# Side-chain replacements in a nanobody against an OsmC/Ohr family protein

The target was an OsmC/Ohr family protein from Gemmatimonadota.

Target sequence: MKITLLGDDAVRLEAAPGPLTVEAERADQPYSPFHMLGSSLALCEYSVLASWAAHAKLPTDDLAVEVRWTVDDKAHQVSAIALTLHWPSLPEARREAAKRATAICPIHRTLSHPPPIAVEVRQ

Starting nanobody, numbered sequentially along its chain: QWQLVESGGGLVQAGGSLRLSCTASGFTVGTAIMGWYRQTAGNEREWVAFIFFFGFTLYADSVKGRFTISRDNAKNTVYLQMNSLKPEDTAVYYCAALDLSEKRESWGQGTPVTVSS

Structure prediction before any mutation:
């Protein structure tokens, strides 16, 4: 698997031989916490889509998952996330099923229904 | 290189339980998407359950609440616990592994399960 950092506000995940790599388009691009959040979602969505595609006997060689986000600077949070599936071999008849499959991802569900966060300090 | 060996199939009465095992060699089950499929005579294979490398599980509607997929990384083995079995669960059950890195799919030989009334 390969993750590409697309500037400050997006990642793309696609199949690649060997271990997981993270690459940037620019040499000075940091792998930020927002890129880590986007990468988590992209990997989860890719895994769910790959499982669905294997069942449906669809190839995933050309599947890439792009996650793009918007940061609300005043609220100090991500305010919107857009998923783009780049899948040229996907038949037109399967597009809506592929979209529905993305909702199965537990990261997607967690972001849609955020859990409480408890904090404990131990010394 | 990658091999999957199923075991635990057999004949069982309706309402009974059965546990299938799938032992992998040549790779680590904790790094792949592992799944169970089943096939009845004259039909295509249908998926039953998946366990993802990050621990998420997914079930077909027909088995939800009755079947449980699990993984033992120390034994490099995936299990399918099948409870409240029905005659329509009669099939050959296949273990499968999906490697996203190598775009590789591996299948076991299948283990037959027969549920009698």
């Amino acid at each position: 698997m390969k993750i590409t950092l697309l500037g400050d506000d997006a990642v793309r995940l696609e199949a690649a031989p060997g271990p997981l790599t993270v690459e940037a388009e620019r040499a000075d691009q940091p792998y930020s916490p927002f890129h880590m959040l986007g990468s988590s979602l992209a990997l989860c969505e890719y895994s769910v889509l790959a499982s669905w595609a294997a069942h449906a006997k669809l190839p995933t060689d050309d599947l890439a998952v792009e996650v793009r986000w918007t940061v609300d600077d005043k609220a100090h949070q991500v305010s919107a996330i857009a998923l783009t599936l780049h899948w040229p071999s996907l038949p037109e008849a399967r597009r809506e099923a592929a979209k529905r499959a993305t909702a199965i991802c537990p990261i997607h569900r967690t972001l849609s229904h955020p859990p409480p966060i408890a904090v404990e300090v131990r010394q | 290189q990658w091999q999957l060996v199923e075991s635990g199939g057999g004949l069982v009465q309706a309402g009974g339980s059965l546990r299938l095992s799938c032992t992998a060699s040549g790779f680590t089950v904790g790094t792949a998407i592992m799944g169970w499929y089943r096939q009845t005579a004259g039909n295509e294979r249908e998926w039953v359950a998946f366990i993802f490398f990050f621990g998420f599980t997914l079930y077909a509607d027909s088995v939800k609440g009755r079947f449980t997929i699990s993984r033992d990384n120390a034994k490099n083995t995936v299990y399918l616990q099948m409870n409240s079995l029905k005659p329509e669960d009669t099939a050959v059950y296949y273990c499968a592994a999906l490697d996203l890195s190598e775009k590789r799919e591996s299948w076991g030989q299948g283990t037959p399960v027969t549920v009698s009334s």

Every complex described here was modeled, and every binding outcome is a prediction from those models rather than a measurement.

## 1. I to Y at position 33

The binder bearing I to Y at position 33, in CDR1, was predicted to underperform the starting design, which served as the first baseline. The replacement put a larger, hydroxyl-bearing ring in place of a branched aliphatic side chain. Neither binder could be placed reliably on the target, so no contact explained the loss.

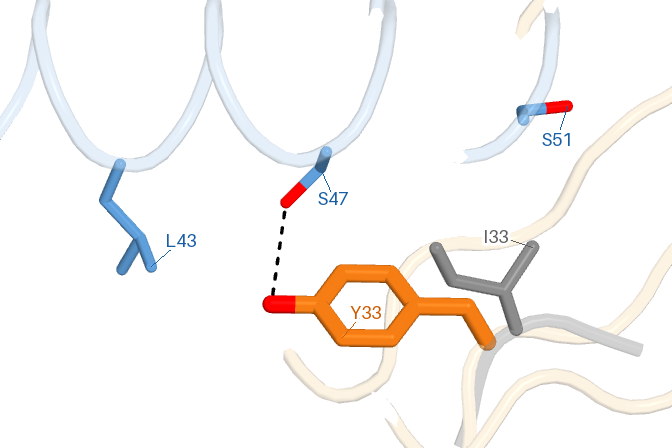
I to Y at binder position 33, with the old side chain in gray, the new one in orange, and target residues L43, S47 and S51 in blue. The close-ups each come from a single predicted structure, whose polar contacts are dashed; the text counts only contacts that most of the models share.

## 2. K to F at position 103

The predicted affinity conferred by K to F at position 103 trailed that of the baseline. CDR3 exchanged a flexible, positively charged side chain for a rigid hydrophobic ring. The binding geometry was uncertain with either residue, and K103 was kept.

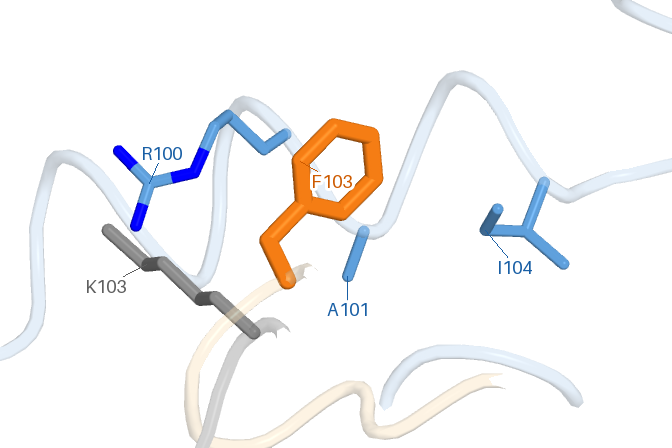
K to F at binder position 103, with the old binder superimposed on the new pose and target R100, A101 and I104 shown.

## 3. L to D at position 98

Per the model, binding after L to D at position 98 moved downward relative to the baseline. Aspartate brought a negative charge to a hydrophobic CDR3 position. Such a charge is costly to bury, but without a dependable complex for either binder, the cause remained unknown.

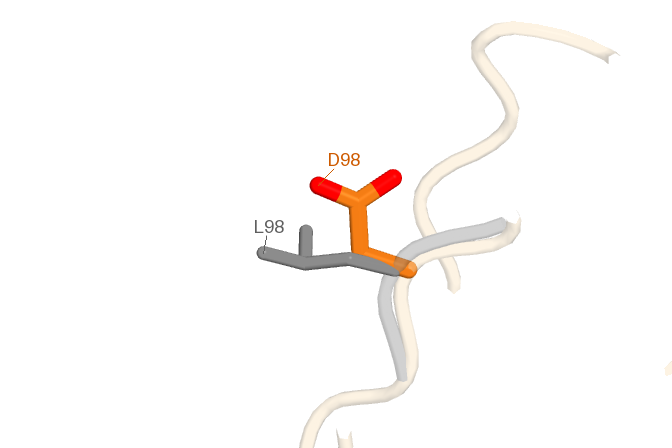
L to D at binder position 98, with the old binder overlaid on the new pose and no target residue near enough to draw.

## 4. I to Y at position 33 and F to Y at position 54

The variant combining I to Y at position 33 with F to Y at position 54 probably bound less strongly than the baseline, according to the model. CDR1 and CDR2 each gained a hydroxyl group, and the binder's placement stayed unresolved. Y33 had already been unfavorable alone, so the loss could not be assigned to Y54.

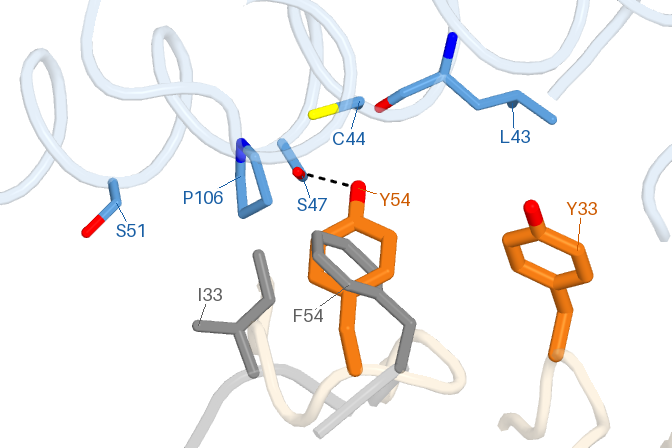
I to Y at binder position 33 and F to Y at position 54, with target L43, C44, S47, S51 and P106.

## 5. F to L at position 56

The predicted outcome of F to L at position 56 was a loss of binding to the target. Leucine kept this CDR2 position hydrophobic but offered less surface and no ring. Neither model was certain enough to show whether that difference mattered at the interface.

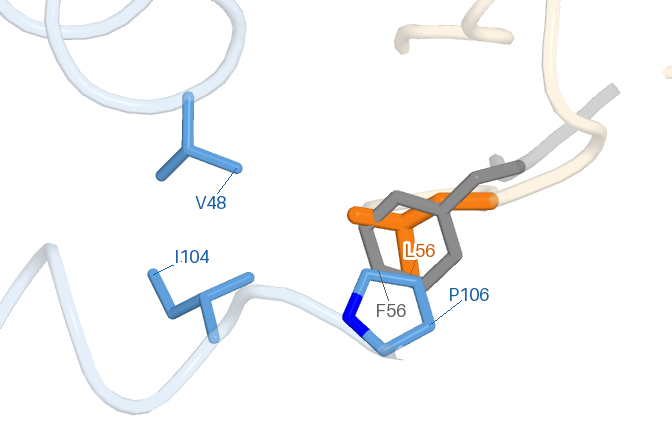
F to L at binder position 56, shown with target V48, I104 and P106.

## 6. S to L at position 101

The variant with S to L at position 101 was expected to bind the target less tightly than the baseline. A small polar residue in CDR3 became larger and hydrophobic. No well-defined complex emerged, and the replacement was dropped.

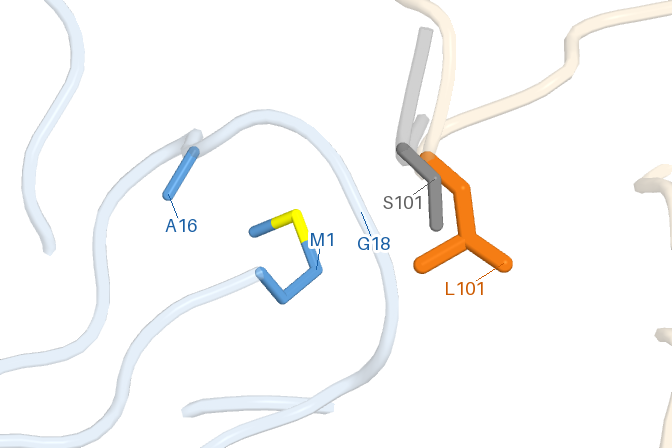
S to L at binder position 101, shown with target M1, A16 and G18.

## 7. L to W at position 100

The binder bearing L to W at position 100 underperformed the baseline in the prediction. Tryptophan offered CDR3 a broad surface for packing but also required more room. The binder's orientation was still doubtful, so a clash could be neither shown nor excluded.

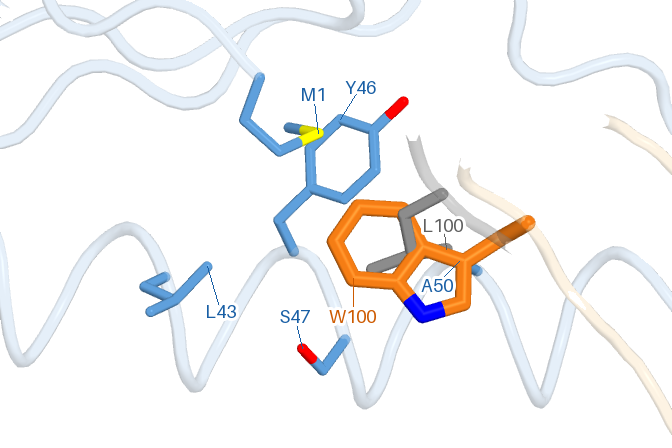
L to W at binder position 100, with target M1, L43, Y46, S47 and A50.

## 8. F to G at position 56

The computed affinity conferred by F to G at position 56 fell short of the baseline's. Glycine removed the side chain and allowed the backbone more freedom. There were again no reliable contacts to compare, although losses with both leucine and glycine suggested that the ring was useful.

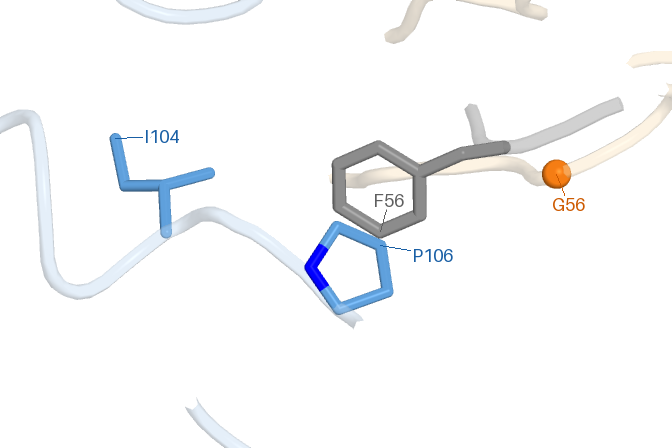
F to G at binder position 56, shown with target I104 and P106.

## 9. L to S at position 100

Modeled binding after L to S at position 100 moved downward from the baseline. A small polar residue thus fared worse than leucine, as the large aromatic one had. The complex remained too uncertain to explain this, and the starting design stayed the baseline.

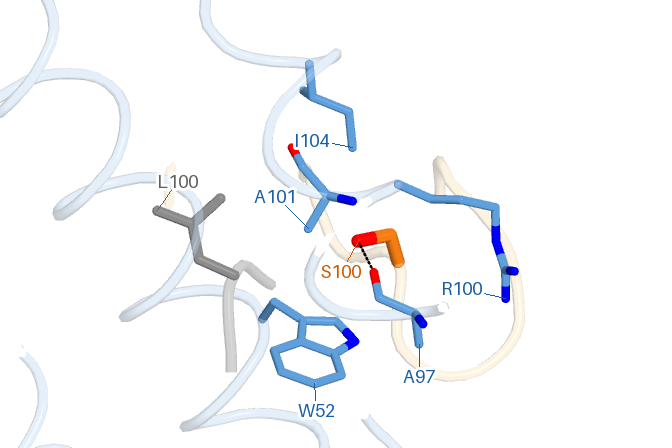
L to S at binder position 100, with the old binder superimposed on the new pose and target W52, A97, R100, A101 and I104 shown.

## 10. F to L at position 50

The variant with F to L at position 50 probably bound far more strongly than the baseline, by the model's estimate. Unlike its parent, it adopted a well-defined position on the target, with L50 of CDR2 just grazing S51 in a target helix.

So light a contact was unlikely to supply the gain directly. A more plausible inference was that the phenyl ring had hindered the fit of the surrounding surface. This variant became the baseline.

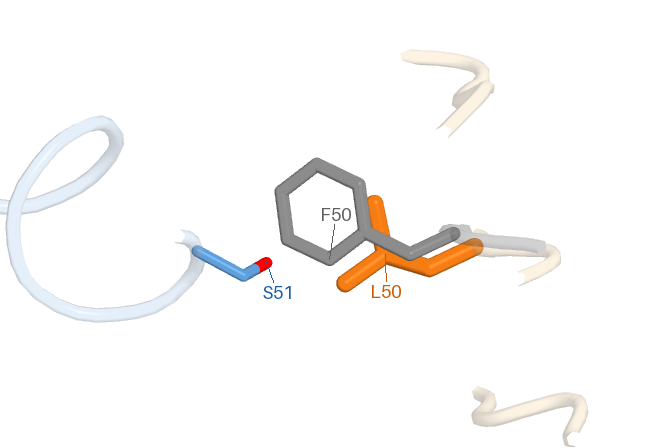
F to L at binder position 50, shown with target S51.

## 11. L to H at position 50 and S to A at position 101

The predicted outcome of L to H at position 50 together with S to A at position 101 was a gain in binding. Where leucine had only brushed target S51, H50 rested against it and formed a hydrogen bond. Histidine suits a serine partner because its ring nitrogens can donate or accept such bonds. Binder A101 kept the faint contacts of S101 with target M1, A16, P17 and G18, and added one with A15.

Elsewhere, binder L98 gained packing against target A54, binder E102 met target P17, and binder K103 formed a hydrogen bond to the backbone of target D61. The contacts pointed toward H50, but the paired replacements could not be credited separately. Both entered the baseline.

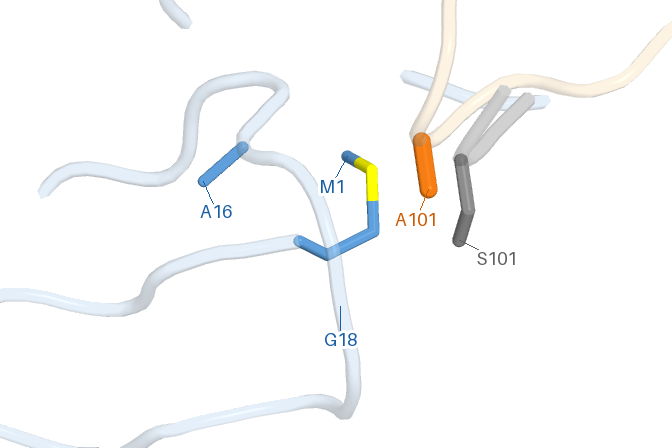
S to A at binder position 101, shown with target M1, A16 and G18.

## 12. F to Y at position 52

The variant with F to Y at position 52 was expected to bind far less tightly than the baseline. F52 in CDR2 had lain against the target helix at S47, V48 and S51, whereas the tyrosine variant had no reliable placement. The added hydroxyl may have lacked room or a hydrogen-bonding partner in a closely fitted site. F52 was retained.

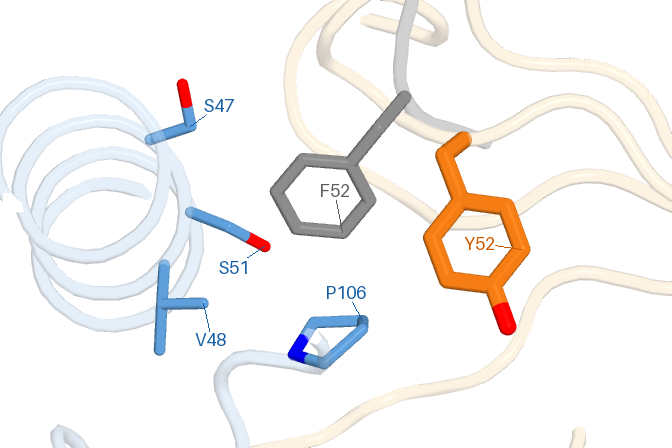
F to Y at binder position 52, with target S47, V48, S51 and P106.

## 13. L to Q at position 100

The binder bearing L to Q at position 100 was predicted to underperform the baseline by a wide margin. L100 had nestled against target Y46 and S47, and with glutamine the complex was no longer well defined. A polar amide was presumably a poor substitute for hydrocarbon beside the tyrosine ring. Leucine stayed.

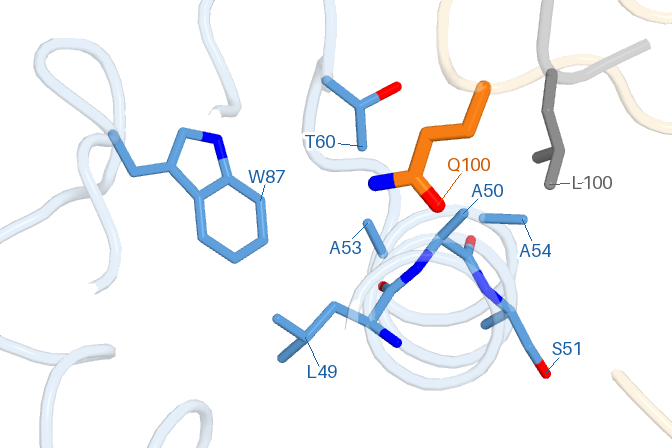
L to Q at binder position 100, with the variant overlaid on the earlier design's pose and target L49, A50, S51, A53, A54, T60 and W87 shown.

## 14. H to S at position 50

The modeled affinity conferred by H to S at position 50 trailed that of the baseline. The hydrogen bond and packing with target S51 gave way to a marginal contact. Binder L98 shifted from target A54 to A50, and binder K103 lost its bond to the backbone of target D61. Serine can form hydrogen bonds but was apparently too short to make this one, so H50 was kept.

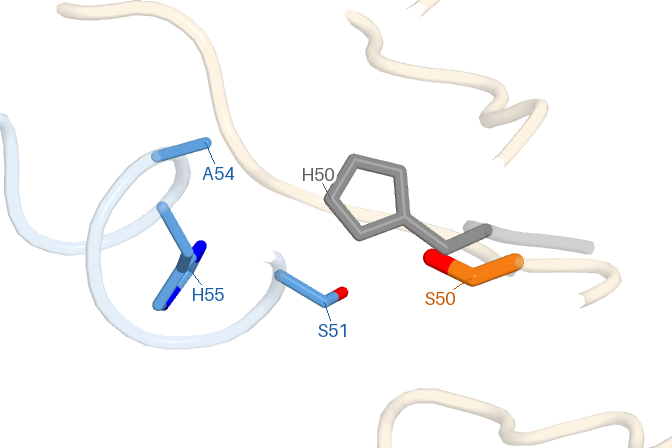
H to S at binder position 50, shown with target S51, A54 and H55.

## 15. E to T at position 105

Per the model, binding after E to T at position 105 moved upward relative to the baseline. E105 in CDR3 had only skimmed target A54, and T105 made no persistent contact with the target, so the contacts did not explain the gain. Removing a negative charge near the interface, or altering the loop's preferred shape, might have helped. T105 joined H50 and A101 in the baseline.

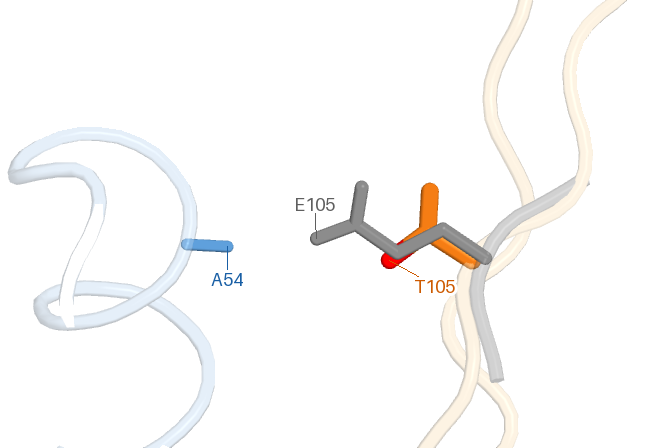
E to T at binder position 105, shown with target A54.

## 16. H to T at position 50 and K to G at position 103

The variant combining H to T at position 50 with K to G at position 103 probably bound less strongly than the baseline, as modeled. T50 scarcely reached target S51 and lacked histidine's hydrogen bond. K103 had lain against target A15 and D61 and bonded to the D61 backbone, whereas G103 only brushed target T60.

Binder L98 again moved from target A54 to A50. Packing was also lost between binder E44 and target K57, and between binder L100 and target S47. Either shortened side chain could have caused the decline, and neither was carried forward.

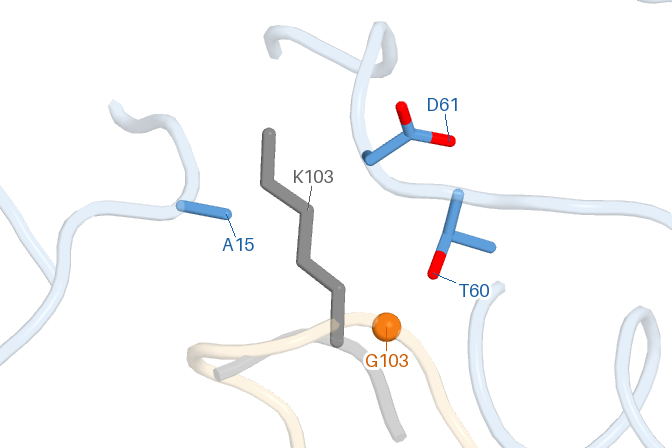
K to G at binder position 103, shown with target A15, T60 and D61.

## 17. I to H at position 33 and A to E at position 101

The computed outcome of I to H at position 33 with A to E at position 101 was a large loss of binding. Locally, both residues added interactions. H33 kept isoleucine's packing against target S47 and gained a hydrogen bond to it. E101 replaced alanine's faint loop contacts with packing against target G18 and a hydrogen bond to its backbone. Binder L98 also gained contact with target A50.

However, binder E44, L100 and E102 lost their packing against target K57, S47 and P17, respectively. The new bonds may not have repaid those losses and the cost of removing polar groups from water. The share of each replacement was unknown, and both were discarded.

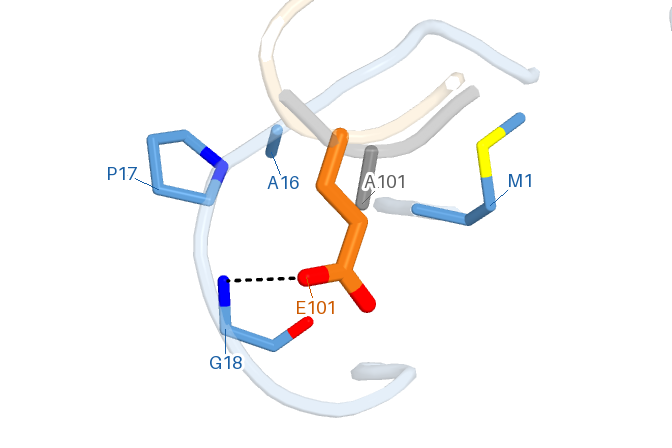
A to E at binder position 101, with target M1, A16, P17 and G18.

## 18. T to I at position 57

The variant with T to I at position 57 was expected to bind about as well as the baseline. Neither side chain made lasting contact with the target, which probably explained why this CDR2 position tolerated a change in polarity. The baseline kept T57.

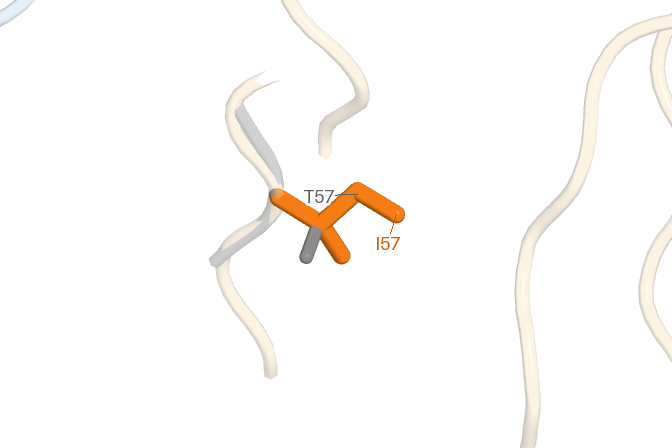
T to I at binder position 57, with no target residue near enough to draw.

## 19. H to F at position 50

The binder bearing H to F at position 50 was predicted to underperform the baseline greatly. The restored phenylalanine still pressed against target S51 but could not form histidine's hydrogen bond. Binder F54 lost its packing against target S47, as did binder E102 against target P17.

The missing bond was unlikely to be the whole cause, since serine also lacked it and cost less, and leucine had far surpassed phenylalanine without it. The larger ring probably fitted poorly as well. H50 was retained.

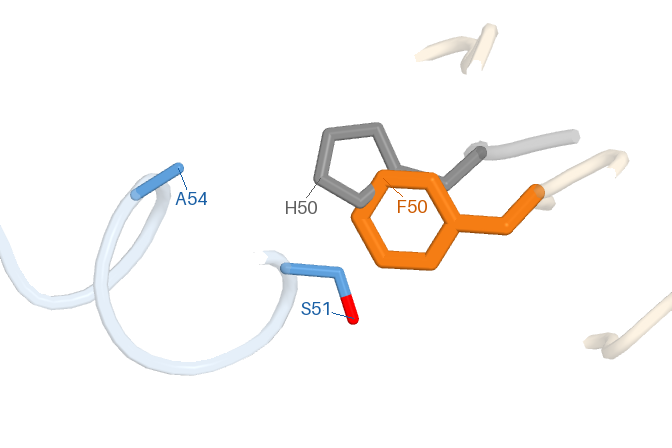
H to F at binder position 50, shown with target S51 and A54.

## The final design and what the target favors

Variant 15 was the best overall, with a confidently modeled interface and far better predicted binding than the start. It carried F to H at position 50, S to A at position 101 and E to T at position 105.

Final sequence: QWQLVESGGGLVQAGGSLRLSCTASGFTVGTAIMGWYRQTAGNEREWVAHIFFFGFTLYADSVKGRFTISRDNAKNTVYLQMNSLKPEDTAVYYCAALDLAEKRTSWGQGTPVTVSS

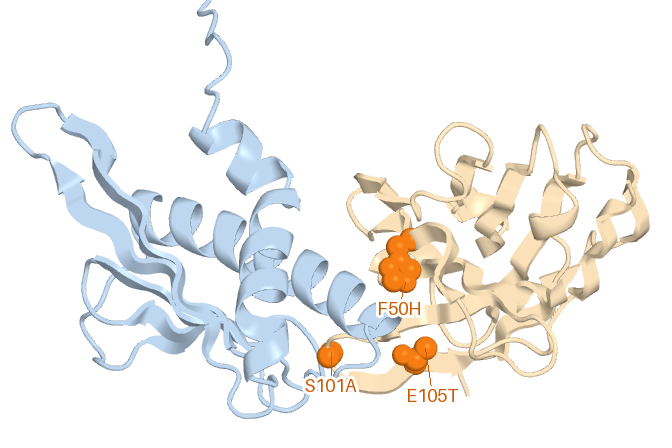
The whole final complex, with the target in pale blue, the binder in pale orange and the side chains that differ from the start as orange spheres.

The predictions favored a largely hydrophobic binder surface over the target's helices. In CDR2, F52 covered target S47, V48 and S51, F53 met target L43, and F54 spanned target S47 and P106. Binder F56 lay against target I104 and P106, with binder L58 also on I104. In the other loops, I33 met target S47, L98 met target A54, and L100 met target Y46 and S47.

Polar interactions completed the interface. Binder position 50 did best with histidine, which appeared long enough to hydrogen-bond to target S51 yet compact enough to fit. Along the target's loops, the long side chains of binder E102 and K103 reached target P17 and target A15 and D61, respectively. The framework also took part, although it was never varied: E44 formed a salt bridge with target K57, R45 made a backbone hydrogen bond to the same residue, and W47 rested against target H55. The favored design had a small residue at position 101 and threonine rather than glutamate at 105.

The predictions disfavored phenylalanine or serine at binder position 50, an added hydroxyl at 52, and glutamine at 100. Less certain evidence, from poorly defined complexes, also argued against tyrosine at 33, smaller residues at 56, aspartate at 98, tryptophan or serine at 100, leucine at 101 and phenylalanine at 103. Added hydrogen bonds accompanied a predicted gain when the surrounding packing was preserved, and a loss when it was disrupted.